The starting design is a 65-residue minibinder that sits against the C-terminal strand of its target, an F-box/kelch-repeat protein from flowering plants (Mesangiospermae).

Target: MNLPRFLLGSSSYGEIATVAGGMDKSGRILKSAELYNSELGAWENLSDMNLSHKRCAGFFMDGKFYVVGVISSQYELLTCGEEYNMETRVWKRINNMIPVWDEPVQQRIRPSPLVAVVNNQLYAADITTSMVKKYDKNNNTWDFVKRLPVGFKSSNGWGFAFKACGDKLLVVGGHRGTDGEVIMLHSWRPEDGNGEGPEWDVLSIIERVGGFVYNCAVKGC

Starting design: MKKYDVVIHIRPAPGLTADEYMDRILSSGNERRLPSEKLDDDDVIHLSKTGDPDAKVSRETVRIN

The binder's first strand pairs with target residues Phe212 to Lys219, and its helix lies across target Trp158 and Phe212. The following loop reaches the target's N-terminal region, while the binder's last strand covers target Leu170, Leu185 and Ile206. All structures here are predicted, and every outcome is computed from them rather than measured. Replacements always name binder residues, and each design is compared with the running best, initially the starting design.

Leu16Glu + Glu37Leu alters a loop leucine with no steady target contact and a second-strand glutamate that grazes target Tyr214 and Asn215. The pair is predicted to be neutral. Neither new side chain settles on the target, which may explain the indifference.

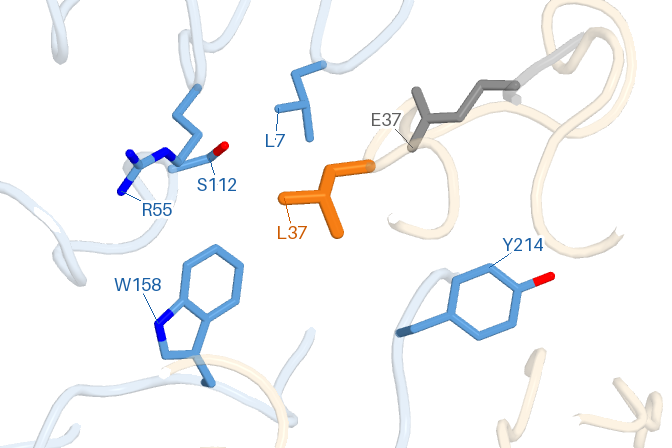
Glu37Leu near target Leu7, Trp158 and Tyr214, with the old binder overlaid on the new pose, the old side chain gray, the new one orange and target residues blue. These views use one predicted model apiece and draw its polar contacts as dashes; the description keeps to bonds found in a majority of the models.

In Ile8Leu + Glu31Arg, the original first-strand isoleucine rests on target Val172 and Val213, while the loop glutamate touches target Leu7 and Met23 and forms salt bridges with target Lys54 and Arg55. The predicted effect is deleterious. Binder Leu8 trades target Val213 for Cys216, and binder Arg31 keeps only target Met23. A positive charge beside two basic residues is a plausible cause, although the reshaped strand residue may contribute.

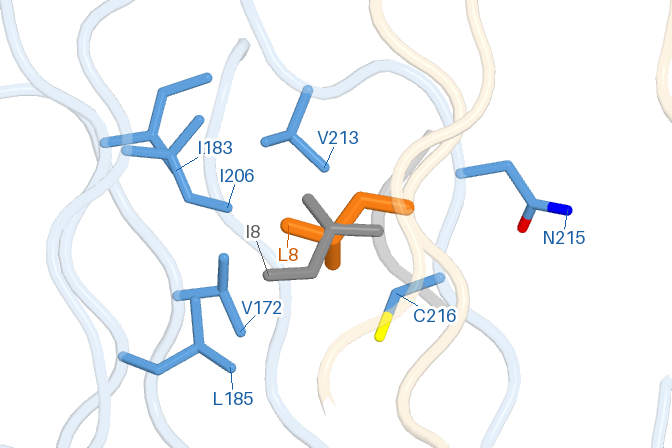
Ile8Leu among target Val172, Leu185, Val213 and Cys216.

Leu39His + Asp43Asn replaces a second-strand leucine lying on target Trp43 and a third-strand aspartate that brushes target Ser12 and Ala217. This design is predicted to be neutral. The histidine meets target Met1 instead and the asparagine stays peripheral, suggesting that neither original contact is essential.

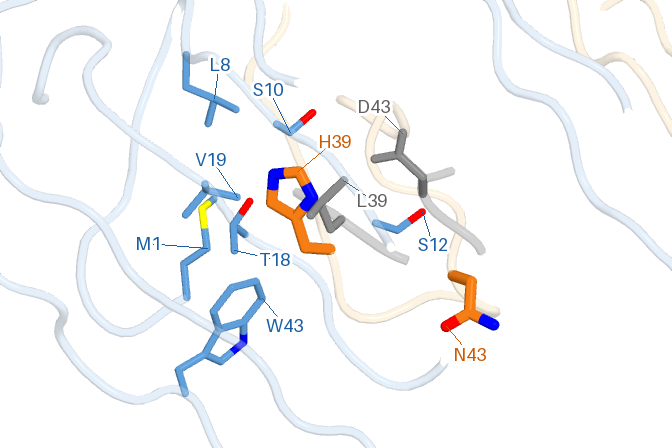
Leu39His + Asp43Asn with target Met1, Ser12 and Trp43.

Val7Phe + Leu34Trp enlarges a strand valine whose backbone pairs with target Ala217 and a loop leucine that touches target Leu7. The prediction is neutral. The phenylalanine keeps the pairing and leans on target Ala217 and Lys219, while the tryptophan moves to target Phe6. The extra bulk brings no evident net gain.

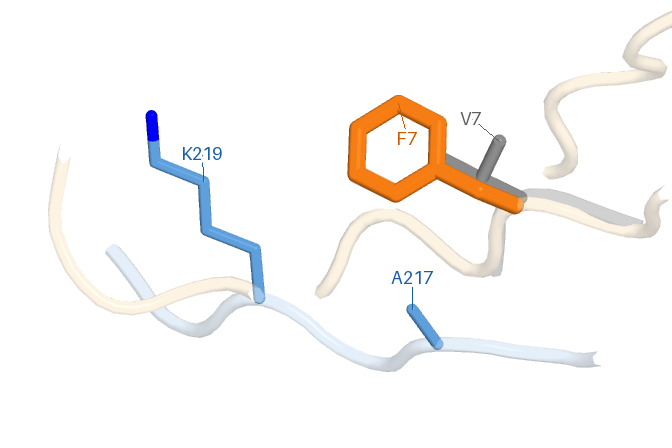
Val7Phe beside target Ala217 and Lys219.

Glu31Asp shortens the loop residue that bridges target Lys54 and Arg55, and is predicted to be neutral. The aspartate loses target Arg55 but retains the other salt bridge and the contacts with target Leu7 and Met23. A shorter acid apparently suffices for this basic patch.

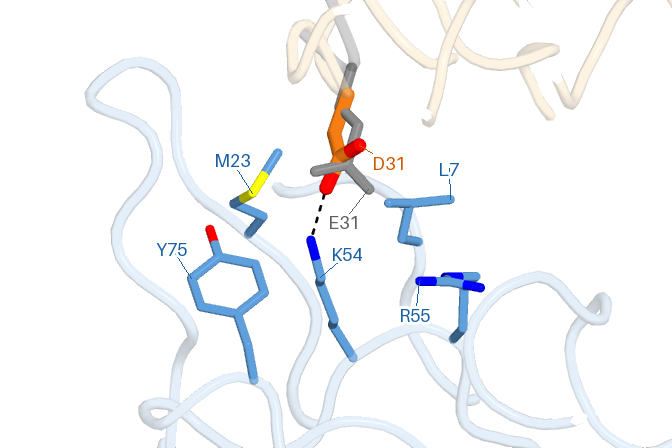
Glu31Asp with target Leu7, Met23, Lys54 and Arg55.

Tyr4Ser removes a first-strand ring that lies over target Cys165, Gly166, Val218 and Gly220. Its removal is predicted to be neutral. The serine hydrogen-bonds to the backbone of target Gly220, and binder Val6 gains target Cys216, perhaps offsetting the lost ring and the release of binder Lys3 from target Cys221.

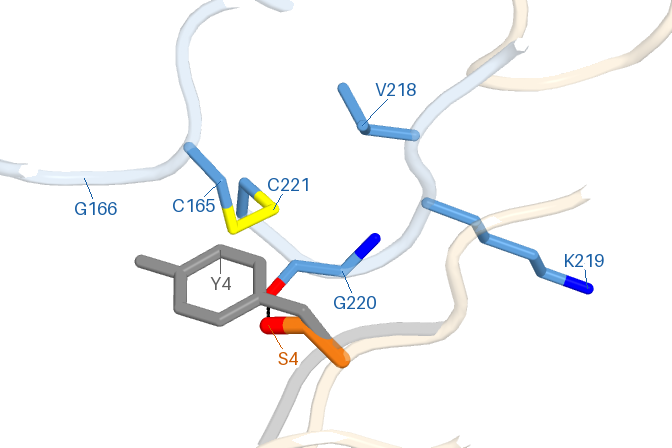
Tyr4Ser near target Cys165, Val218 and Gly220.

Asp43Pro + Glu60Asp changes the aspartate at the edge of target Ser12 and Ala217 and a fourth-strand glutamate resting on target Ile206. Together they are predicted to be neutral. The binder shifts, bringing both new residues against target Ile206, and the new aspartate pairs with the backbone of target Glu207 and forms a salt bridge with target Arg208. Losses elsewhere, including contact between binder Val6 and target Leu185, may cancel these gains.

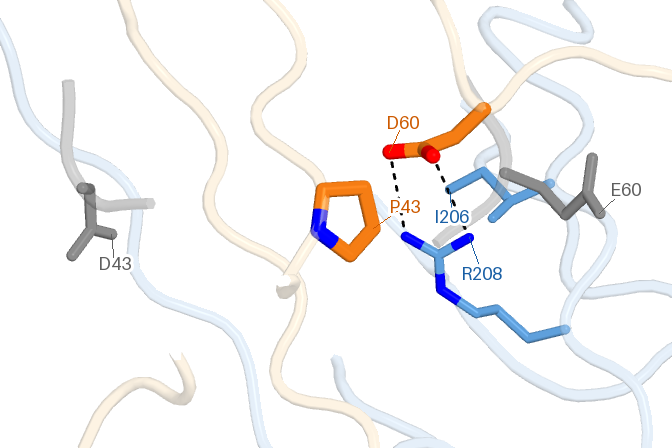
Asp43Pro + Glu60Asp with target Ile206 and Arg208, the old binder overlaid on the new pose.

Met22Leu + Glu37Tyr replaces a helix methionine that sits on target Trp158 and the glutamate that skims target Tyr214 and Asn215. The combination is predicted to be deleterious. The leucine touches target Ser155, Trp158 and Phe212, and the tyrosine lies against target Tyr214 and Asn215. However, binder Ala18 leaves target Trp158 and binder Asp19 loses hydrogen bonds to the target backbone, so either replacement may unsettle the helix.

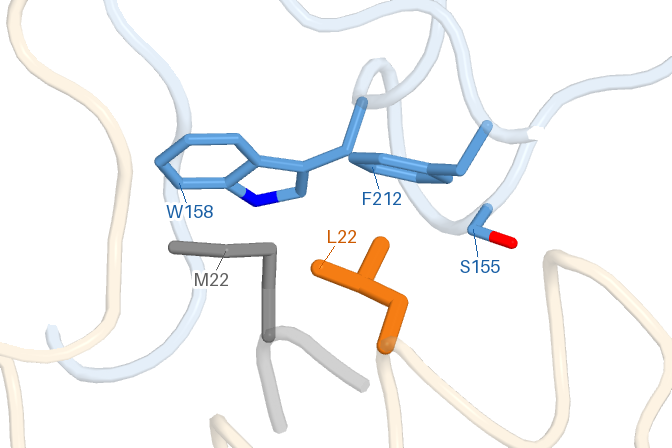
Met22Leu with target Ser155, Trp158 and Phe212.

Tyr4Trp enlarges the ring covering target Cys165, Gly166, Val218 and Gly220. A neutral effect is predicted. Tryptophan keeps those contacts and adds target Lys219. Since serine fares similarly, size seems to matter little here.

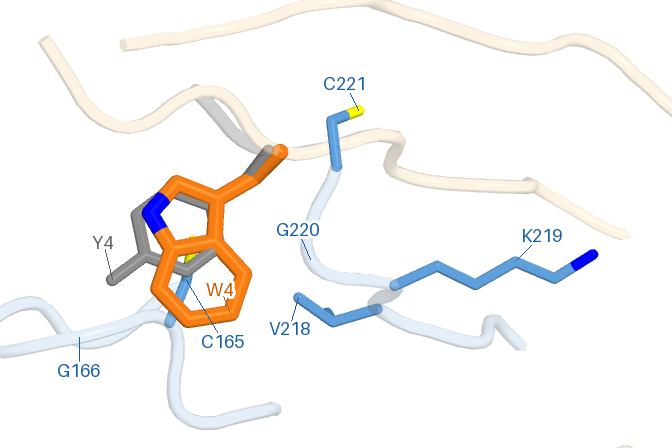
Tyr4Trp near target Cys165, Val218 and Lys219.

Arg11Ile changes a first-strand residue that pairs with the backbone of target Phe212 and lies against target Phe212 and Tyr214. The replacement is predicted to be beneficial, and this design becomes the running best. Isoleucine keeps the same partners, so the gain probably reflects chemistry: a nonpolar, beta-branched side chain favors strand geometry and suits an aromatic surface.

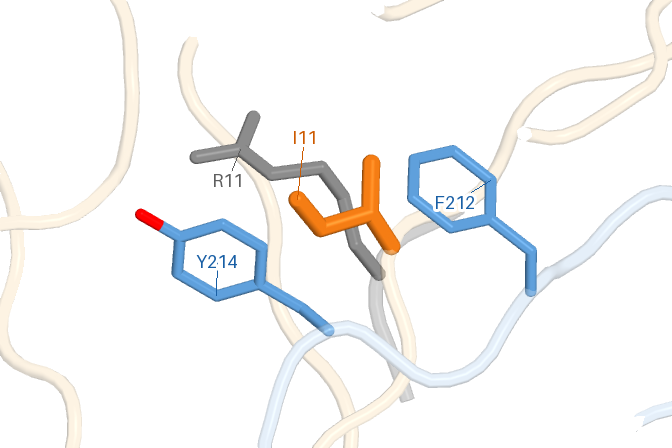
Arg11Ile against target Phe212 and Tyr214.

With binder Ile11 in place, Pro12His + Asp43Gly alters a first-strand proline that grazes target Gly210 and Gly211 and an aspartate only lightly touching target Ser12, Gly14, Ala17 and Ser38. The pair is predicted to be beneficial, and both are carried forward. The histidine settles on target Gly211, the glycine stays marginal, and binder Ile8 gains target Leu185. Removing proline may relax the strand, or removing the acid may ease a close approach, but the effects cannot be separated.

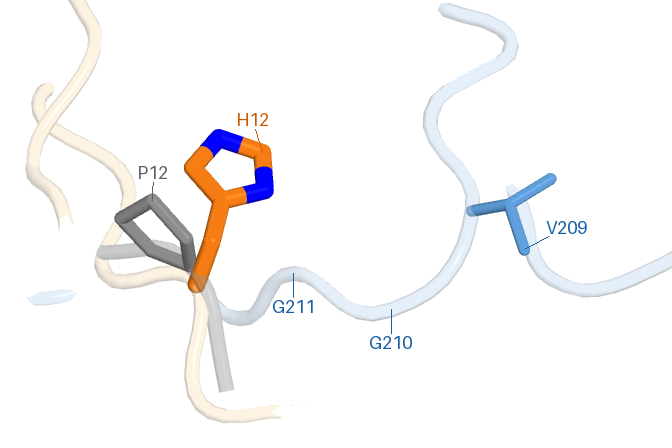
Pro12His beside target Val209, Gly210 and Gly211.

Glu37Tyr + Arg63Tyr replaces a glutamate that now hydrogen-bonds to target Asn215 and the backbone of target Arg5 and Leu8, and a fourth-strand arginine touching target Cys221. The predicted outcome is deleterious. Binder Tyr37 still contacts target Leu8 and Asn215 but loses the bonds to the target backbone, and binder Tyr63 merely brushes target Leu203. Glu37Tyr occurs in both this and an earlier deleterious pair, hinting that the ring fits poorly, though neither isolates it.

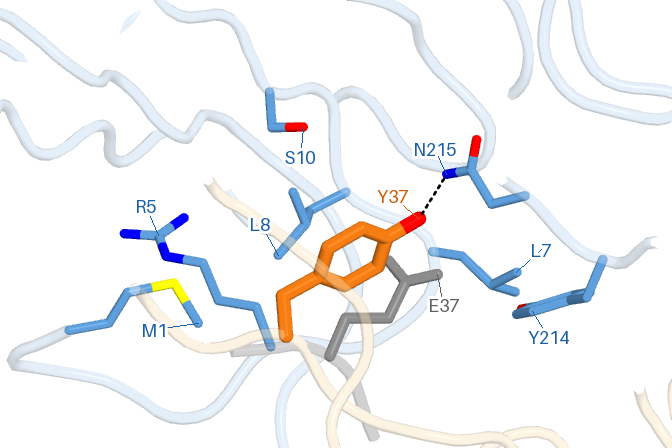
Glu37Tyr among target Arg5, Leu8, Tyr214 and Asn215.

Ile11Lys + Leu34Met changes the isoleucine on target Phe212 and Tyr214 and the loop leucine on target Leu7. This design is predicted to be strongly deleterious. Both positions keep their partners, but binder Ile8, His12 and Leu26 lose contact with target Leu185, Gly211 and Trp158, respectively. Lysine is the likelier cause, since arginine, also long and charged, does worse than isoleucine here, but the methionine may share the cost.

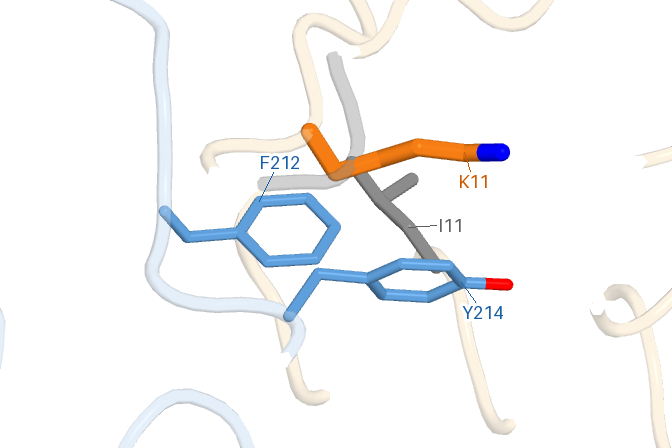
Ile11Lys against target Phe212 and Tyr214.

In Lys3Thr + Asp19Lys, the original loop lysine pairs with the backbone of target Cys221, and the helix aspartate hydrogen-bonds along the target loop from Ser154 to Trp158. The result is predicted to be neutral. The threonine preserves the pairing, whereas binder Lys19 only rests on target Asn156. The contacts do not explain why losing the polar network costs so little.

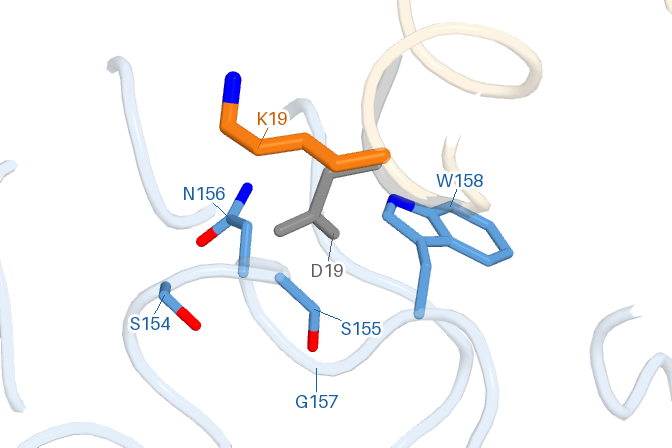
Asp19Lys beside the target loop from Ser154 to Trp158.

Asp5Trp replaces a first-strand aspartate that pairs with target Lys219 and touches target Cys221. It is predicted to be neutral. Tryptophan gives up target Cys221 but keeps the backbone hydrogen bond, probably the position's main contribution.

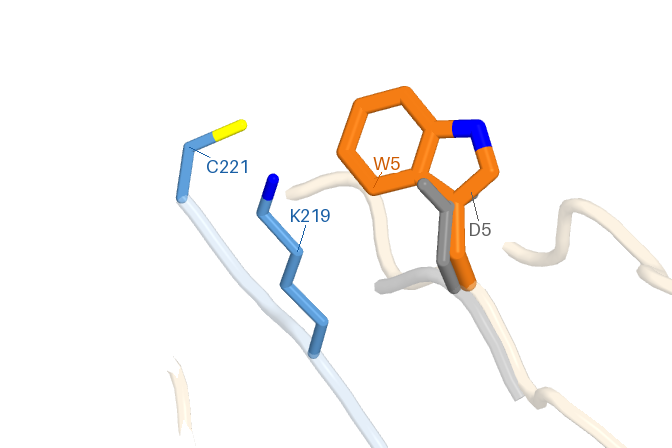
Asp5Trp near target Lys219 and Cys221.

Asp5Met + His12Leu changes that same aspartate and the histidine lying on target Gly211. Here the prediction is deleterious. The methionine enters the hydrophobic patch of target Leu170, Val172, Leu185, Cys216 and Val218, while the leucine pairs with target Gly210 and touches target Phe212. Binder Tyr4 and Val6 take over the pairing with target Lys219 and Ala217, indicating that the strand slips by one residue. Burial of the methionine may encourage this apparently poorer register.

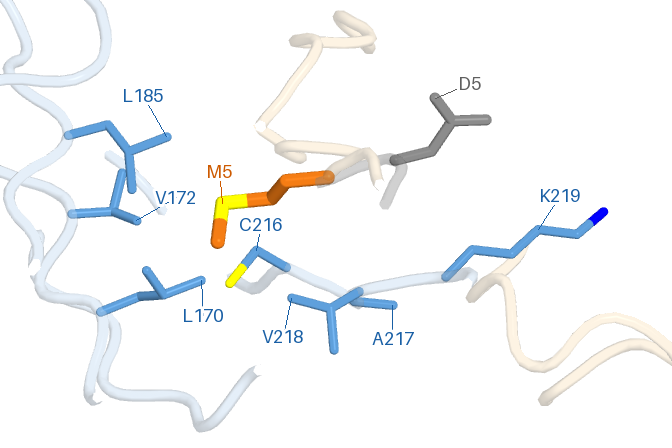
Asp5Met among target Leu170, Val172, Leu185, Cys216 and Val218.

Ile8Val + Glu60Ile trims the isoleucine on target Val172, Leu185 and Val213 and replaces the glutamate on target Ile206. The two are predicted to be neutral together. The valine loses only target Leu185, and binder Ile60 keeps target Ile206, so enough nonpolar contact seems to remain.

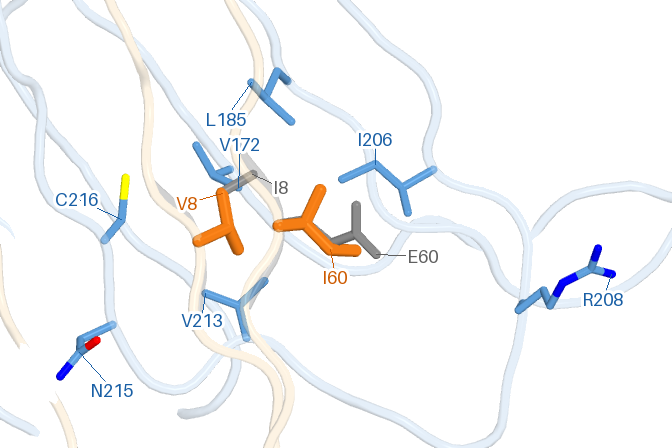
Ile8Val + Glu60Ile with target Val172, Leu185, Ile206 and Val213.

Asp41Lys + Leu47Val alters a loop aspartate on target Tyr36 and a third-strand leucine on target Tyr214. The pair is predicted to be beneficial and joins the running best. The lysine stays on target Tyr36, while the valine largely withdraws from target Tyr214, which now touches binder Leu34 and hydrogen-bonds to the backbone of binder Pro35. The smaller side chain may make room for that loop, although the charge reversal could also contribute.

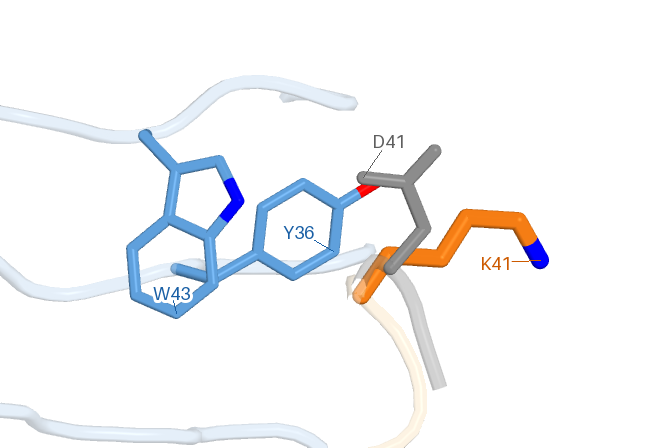
Asp41Lys near target Tyr36 and Trp43.

The best design overall carries Arg11Ile + Pro12His + Asp41Lys + Asp43Gly + Leu47Val. Relative to the start, this set is predicted to be strongly beneficial, and the interface is modelled with confidence.

Final design: MKKYDVVIHIIHAPGLTADEYMDRILSSGNERRLPSEKLDKDGVIHVSKTGDPDAKVSRETVRIN

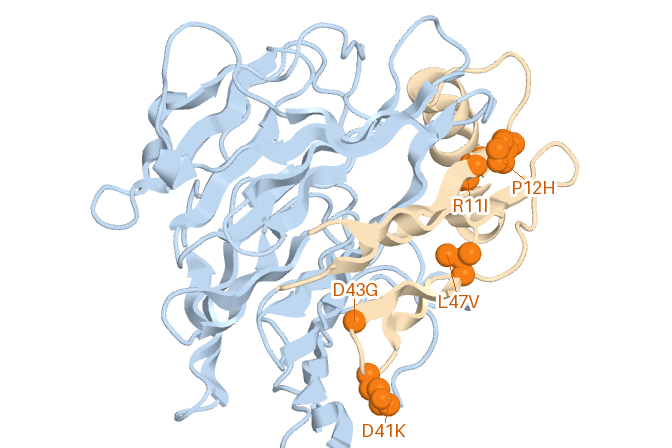
The whole final complex, with the target pale blue, the binder pale orange and side chains that differ from the start as orange spheres.

For this target, the predictions favor a binder strand paired in register with the target's C-terminal strand through binder positions 5, 7, 9 and 11. Nonpolar binder residues Val6, Ile8, Ile10, Val62 and Ile64 cover the surface around target Val172 and Leu185, and binder Ala18, Tyr21, Met22 and Leu26 cover target Trp158 and Phe212, though most of these are never varied. The clearest preference is for isoleucine over a long basic side chain at binder position 11, against target Phe212 and Tyr214. Binder His12 with Gly43, and binder Lys41 with Val47, are favored as pairs. Either acid suits binder position 31 beside target Lys54, while binder positions 4 and 19 tolerate very different side chains.

On evidence from paired replacements, the predictions argue against a positive charge at binder position 31, tyrosine at binder position 37, and hydrophobic replacements that pull the first strand out of register. Added contacts alone do not reliably improve predicted binding.